# Minibinder mutations against an Agathobacter YgiT-family protein

The binder covers a surface near the C-terminus of its target, a putative zinc finger/helix-turn-helix protein of the YgiT family from Agathobacter. This surface consists of a helical face with both nonpolar and charged side chains, a short strand with its adjoining loop, and the tail of the chain.

Target sequence: MNIKEIRYTTGLSQRDFSNMFDIPISTLQKWEQGESSPTPYIIKLIANQLPIDNDNMLKIEDNNGKVYYYNREAGYLIDSIGTKIQIGEDLNGVKEKNLSLYVADLFESYYEIVDKFNRDCRLDKTEDIIWS

Starting binder, 68 residues: SLYRELRRLFRTDLREFLRRYKELYRAFMEAYRREGPRGLNNVEGVSMAEMVMLYKDAKRAVRILRAQ

Structure prediction before any mutation:
Amino acid sequence: MNIKEIRYTTGLSQRDFSNMFDIPISTLQKWEQGESSPTPYIIKLIANQLPIDNDNMLKIEDNNGKVYYYNREAGYLIDSIGTKIQIGEDLNGVKEKNLSLYVADLFESYYEIVDKFNRDCRLDKTEDIIWS
Amino acid sequence: SLYRELRRLFRTDLREFLRRYKELYRAFMEAYRREGPRGLNNVEGVSMAEMVMLYKDAKRAVRILRAQ
């Protein structure tokens, strides 16, 4: 994961992230824009203070160039905006050539069902509204 | 596992599949209401990725039953 992706997993603004790690905000902005790059040891030090495992992430890119990361050991997927999906046994059965399609569809369906949860939580009779 | 049982029901009894799915959906929605996205990691032994697959099966089941 790069520094921008790490910051997104924290949910912190550039300002709050820069304050937390004592990084000048102009430096953080240049790193995220690609004008300069942090040394790899800085990325590792920051990641080690966060509940992420940057060294065990498999990068997955879909046909639209959208990027996801898969931690096989911890059993989760994460997208470029920090959305985490805990997986079960299903991903281990997915053939490598179909992995990017599976992951992209999984996240699209996740957003859909969570949006549905938000709507259904506002109603009195959840059984009647599940498929209305 | 509950996930495997529901996958079997989808193939054998769509109405019972939907009845059981509705119970699981309610459990996930209550976990989401209580804890937000953090509550969705695993509910009743079903992972969120497994729940997404069951959601897709439930949409298909409704479509099939409406076509009858």

All structures and effects on binding described here come from computation, not experiment. Mutations are always in the binder. Each candidate is built from and compared with the reference, the best design up to that point.

## Y32R

For the binder carrying Y32R, predicted association with the target is strongly disfavored relative to the reference. Y32, in helix 2, lies against target V114, F117 and N118 and hydrogen-bonds to N118. With arginine, no reliable complex emerges. A flexible, charged chain probably substitutes poorly for a ring on this largely nonpolar patch.

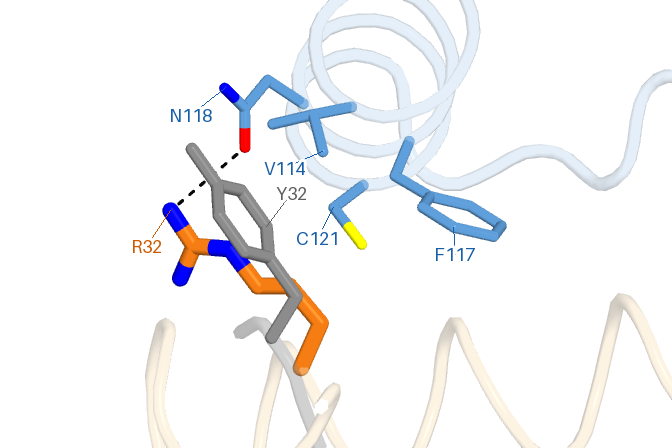
Y32R beside target V114, F117, N118 and C121, with the old side chain gray, the new one orange and target residues blue. Dashes in these pictures mark polar contacts in a single prediction; the text follows the consensus of the predictions, so the two can differ.

## R33E and A58M

Modelling R33E with A58M suggests essentially unchanged binding. In helix 2, E33 rests on target C121, which arginine only grazes. In helix 4, M58 contacts target W131 as alanine does. Both positions seem to have some latitude, but the pair is not kept.

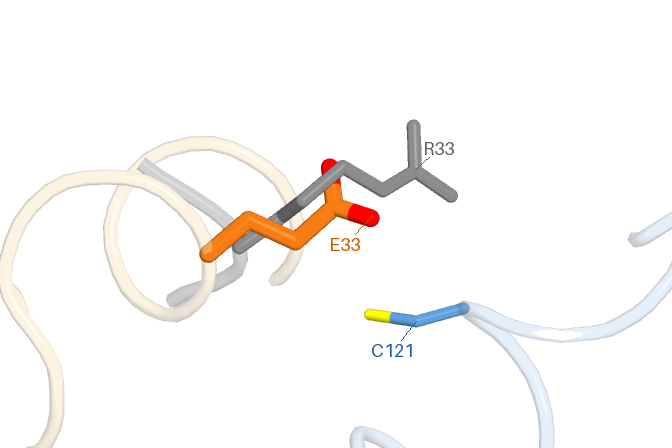
R33E beside target C121.

## L18K and L40I

Incorporating L18K and L40I is predicted to reduce affinity sharply. K18, in helix 2, moves into fuller contact with target W131, while I40, in helix 3, retains leucine's contact with target F117. Binder N41, S47 and A49 lose their packing against target Q86, I87 and L106, respectively. Either the new charge or the altered branching could disturb the binder's helices, and their effects cannot be separated.

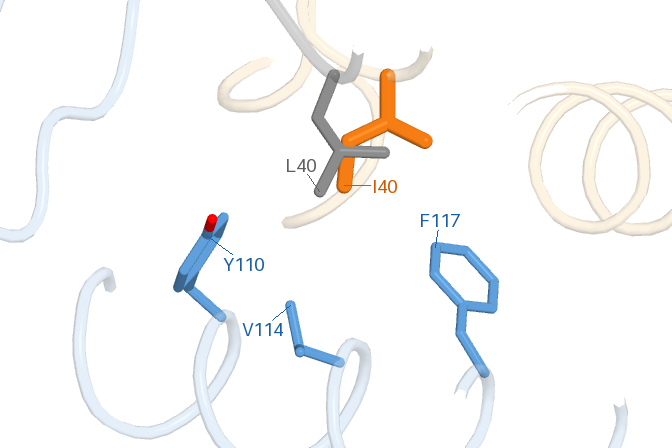
L40I beside target Y110, V114 and F117.

## Y32Q

With Y32Q, computed association is far less favorable than for the reference. The model finds no dependable binding arrangement. Glutamine could in principle hydrogen-bond to target N118, but it lacks tyrosine's broad face for V114 and F117, which suggests that a polar group alone is insufficient.

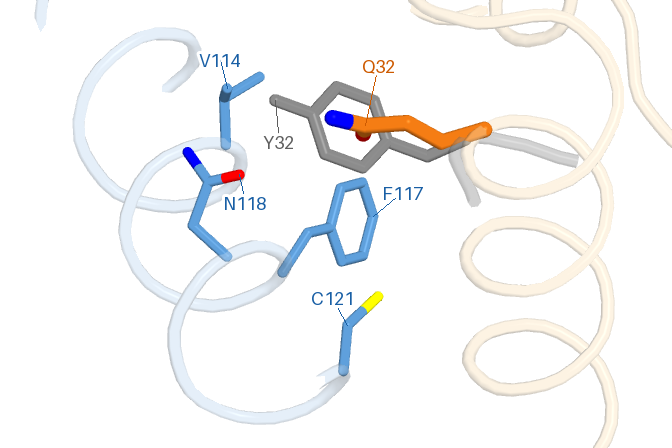
Y32Q laid onto the reference pose, with target V114, F117, N118 and C121.

## Y32F and A58P

Scoring Y32F with A58P suggests much poorer binding. The placement of the binder becomes uncertain. Phenylalanine preserves the ring but removes the hydroxyl, while proline enters helix 4 where alanine touches target W131. Proline disrupts helical hydrogen bonding and is the likelier cause, although this candidate does not isolate it.

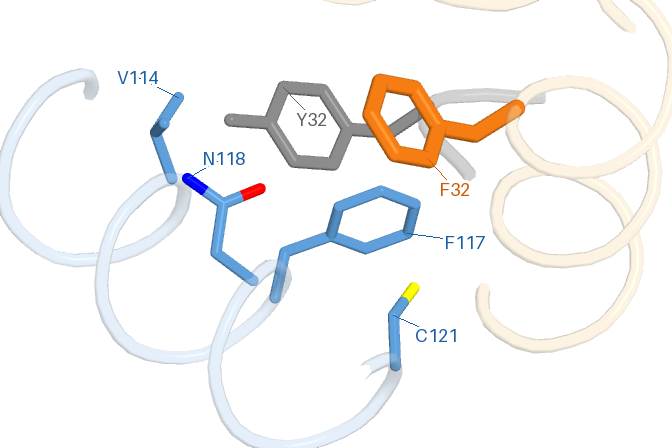
Y32F beside target V114, F117, N118 and C121.

## M48R

Introducing M48R is expected to lower affinity greatly. M48, at the start of helix 4, sits against target I85 and Y110, and the arginine variant yields no trustworthy complex. Burying a charge between these hydrophobic side chains is probably costly.

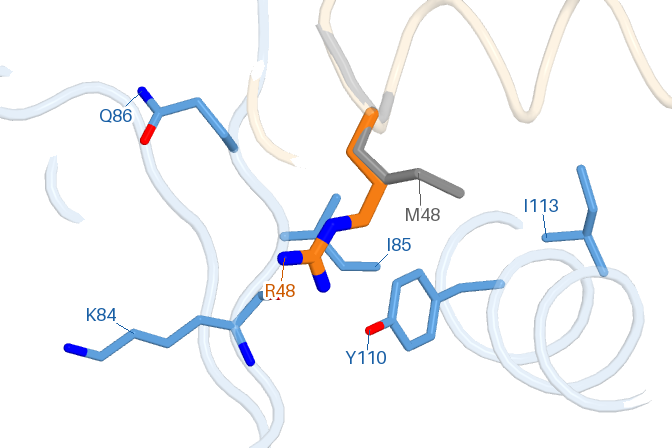
M48R laid onto the reference pose, with target K84, I85, Q86, Y110 and I113.

## M48H

For the binder carrying M48H, modelled association is heavily disfavored. Again the binder cannot be placed with confidence. Histidine is usually uncharged, but its rigid, polar ring may be unable to follow the surface of target I85 and Y110 as methionine does.

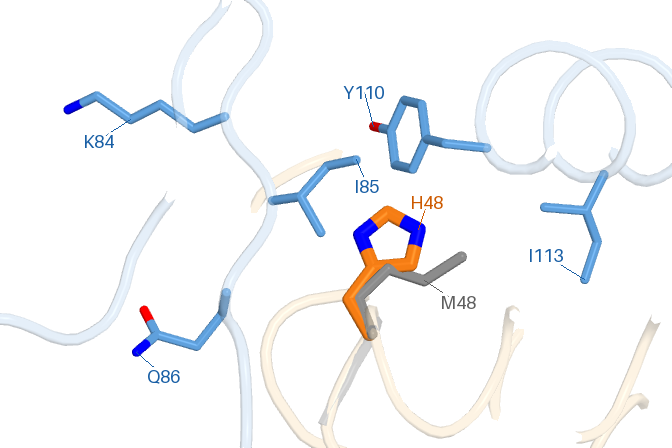
M48H laid onto the reference pose, with target K84, I85, Q86, Y110 and I113.

## M51V

The calculation for M51V suggests poorer binding. In helix 4, methionine reaches target I113, whereas the shorter valine hardly meets it. Binder V52 picks up contact with I113, but Y32 loses its hydrogen bond to target N118. Reach appears to matter here, since both side chains are nonpolar.

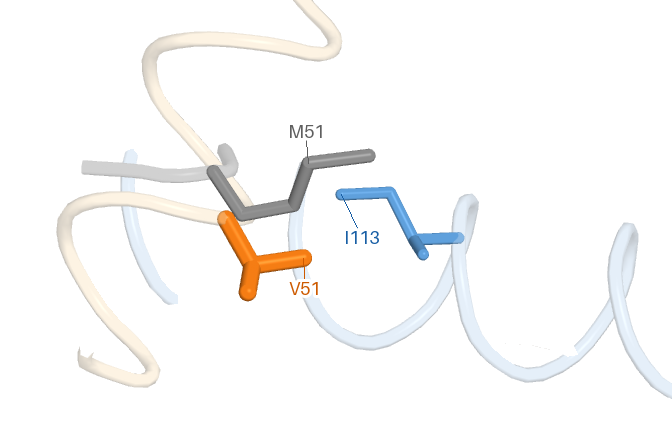
M51V beside target I113.

## Y55W

Incorporating Y55W is predicted to boost affinity. Tyrosine in helix 4 contacts target E112, I113 and W131 and hydrogen-bonds to E112. Tryptophan gives up that bond and W131, lying instead across S109, E112 and I113. Binder K56 gains a hydrogen bond to target S109, while K59 loses its salt bridge to E112. The larger ring plausibly covers the target helix well enough to offset these losses. This candidate becomes the reference.

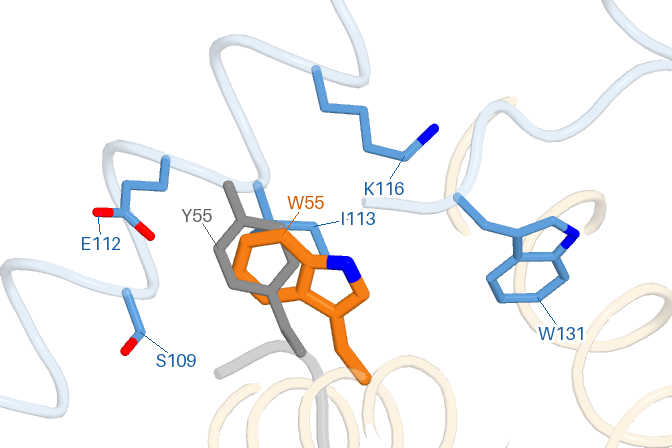
Y55W beside target S109, E112, I113, K116 and W131.

## M29V and V52I

With M29V and V52I, predicted association is favored over the reference. In helix 2, V29 adds target F117 to methionine's contacts with D120 and C121. In helix 4, I52 extends beyond target L106 to S109 and Y110. Both changes may tighten nonpolar packing, so neither can be credited alone. Both carry forward, alongside Y55W.

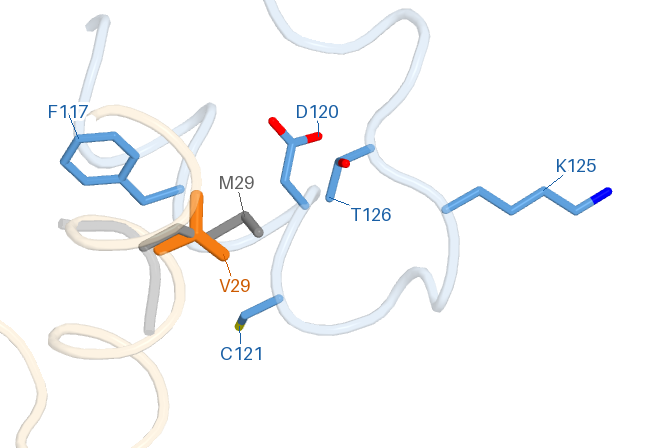
M29V beside target F117, D120, C121, K125 and T126.

## I52L and V62F

Modelling I52L with V62F suggests little change in binding. Leucine keeps target L106, S109 and Y110 and adds I113. Further along helix 4, F62 rests on target W131 as valine does. The extra nonpolar contact brings no evident benefit, and the reference stands.

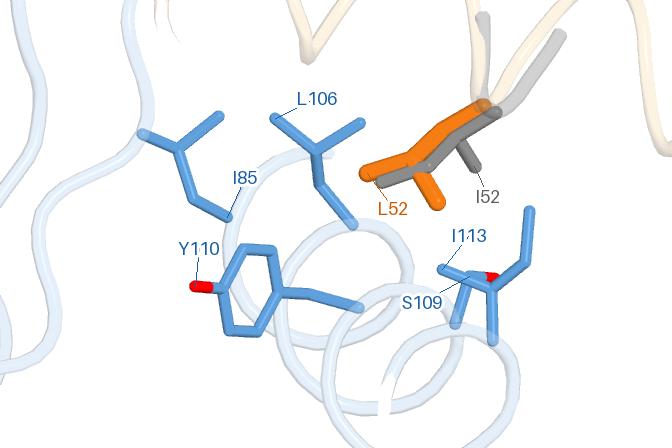
I52L beside target I85, L106, S109, Y110 and I113.

## R26Q and Y32F

Combining R26Q and Y32F is expected to leave affinity about the same. In helix 2, Q26 loses arginine's hydrogen bond and most of its contact with target T126. F32 matches tyrosine's packing on target V114, F117, N118 and C121. The hydroxyl thus appears dispensable in this background, which adds to the suspicion that proline harmed the earlier Y32F candidate. Neither mutation is retained.

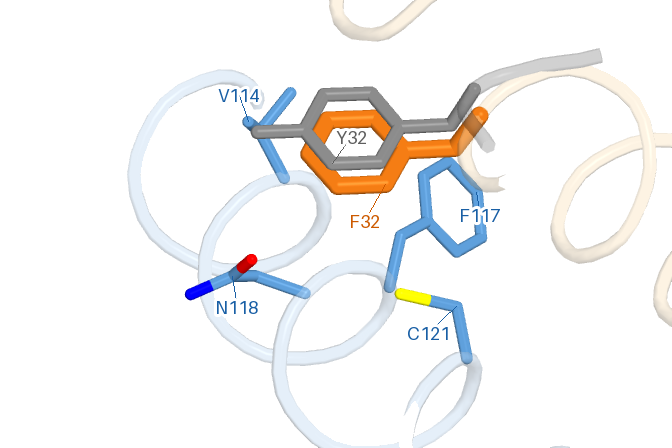
Y32F beside target V114, F117, N118 and C121.

## V62R

For the binder carrying V62R, computed association is favored over the reference. Arginine maintains valine's contact with target W131 and reaches the terminal S132, hydrogen-bonding to its backbone. Binder Y25 and S47 also gain hydrogen bonds, to target K116 and the Q86 backbone respectively. A long chain with a polar tip seems to suit the target's tail, offering a bond that valine and phenylalanine cannot make. V62R joins the reference.

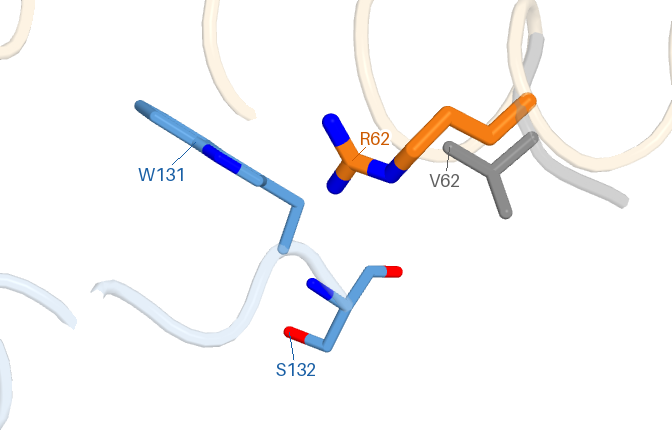
V62R beside target W131 and S132.

## I52R

Scoring I52R suggests far weaker binding. Isoleucine touches target L106 and Y110, but arginine keeps only Y110 and the binder shifts. Binder Y21, Y25 and Y32 lose contacts with target W131, K116 and V114, respectively. A long, charged chain probably cannot settle into a site that accommodates valine, isoleucine and leucine.

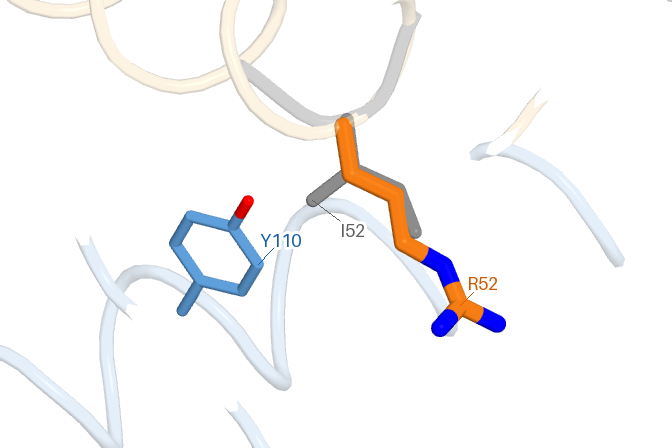
I52R beside target Y110, with the old binder laid onto the new pose.

## R4N

Incorporating R4N is predicted to have little effect on affinity. R4, in helix 1, forms a salt bridge with target D90, which asparagine scarcely reaches. The bridge may contribute little because water competes for charges at the edge of an interface. The reference keeps R4.

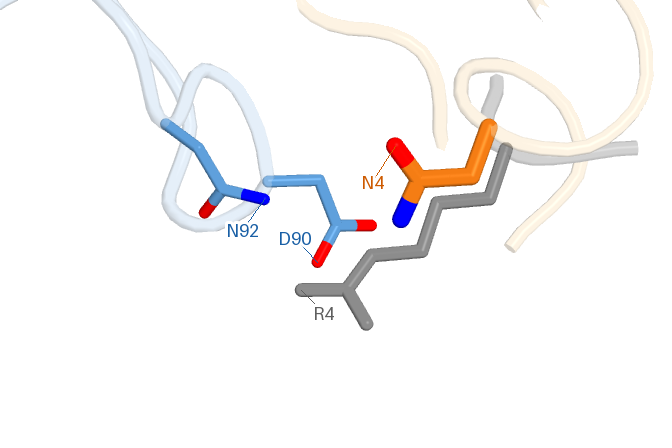
R4N beside target D90 and N92.

## M48F

With M48F, modelled association is strongly disfavored relative to the reference. Phenylalanine retains methionine's current contacts with target Y110 and F117 and adds I113 and V114. However, binder Y25 loses its hydrogen bond to target K116, and W55 leaves target S109. The bulky ring may displace the surrounding interface. Together with the arginine and histidine results, this suggests a need for a slender, flexible, nonpolar side chain.

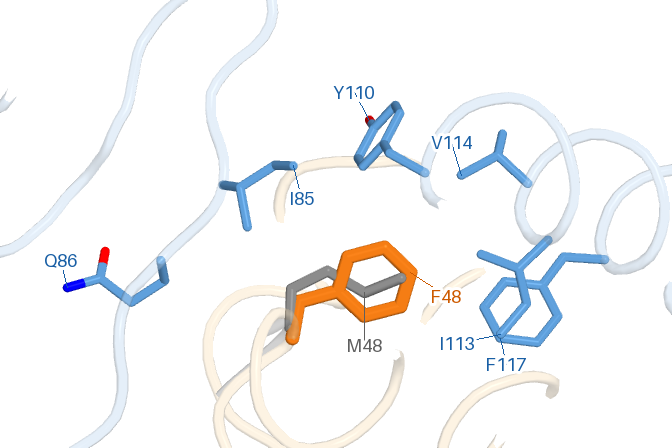
M48F beside target I85, Q86, Y110, I113, V114 and F117.

## The resulting design

The best design overall carries M29V, V52I, Y55W and V62R. It is predicted to bind far better than the starting binder, with a confidently modelled interface.

Final sequence: SLYRELRRLFRTDLREFLRRYKELYRAFVEAYRREGPRGLNNVEGVSMAEMIMLWKDAKRARRILRAQ

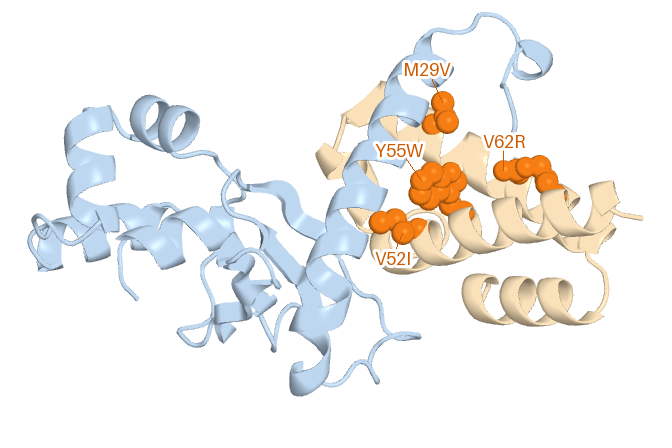
The whole final complex, with the target pale blue, the binder pale orange and side chains that differ from the start as orange spheres.

## What the predictions favor

The predictions favor close nonpolar packing along the target helix from L106 to C121. Binder helix 2 surrounds target F117 with Y25, F28, V29 and an aromatic ring at position 32, assisted by L40 in helix 3. Helix 4 does best with methionine at 48, methionine's reach at 51, a branched aliphatic residue at 52 and tryptophan at 55. The support for V29 and I52 applies to the pair.

Polar contacts border this core. Arginine at binder position 62 is favored for engaging target W131 and S132, while the salt bridge from binder R4 appears optional. Binder S47 and A49 hydrogen-bond to the target backbone around Q86, and K56 and K59 pair with target D105 and E112 in the final model, although none of these binder positions is varied.

The predictions argue against arginine at binder positions 32, 48 and 52, glutamine at 32, rings at 48 and shortening 51 to valine. The L18K and L40I combination is also best avoided, as, probably, is proline within helix 4.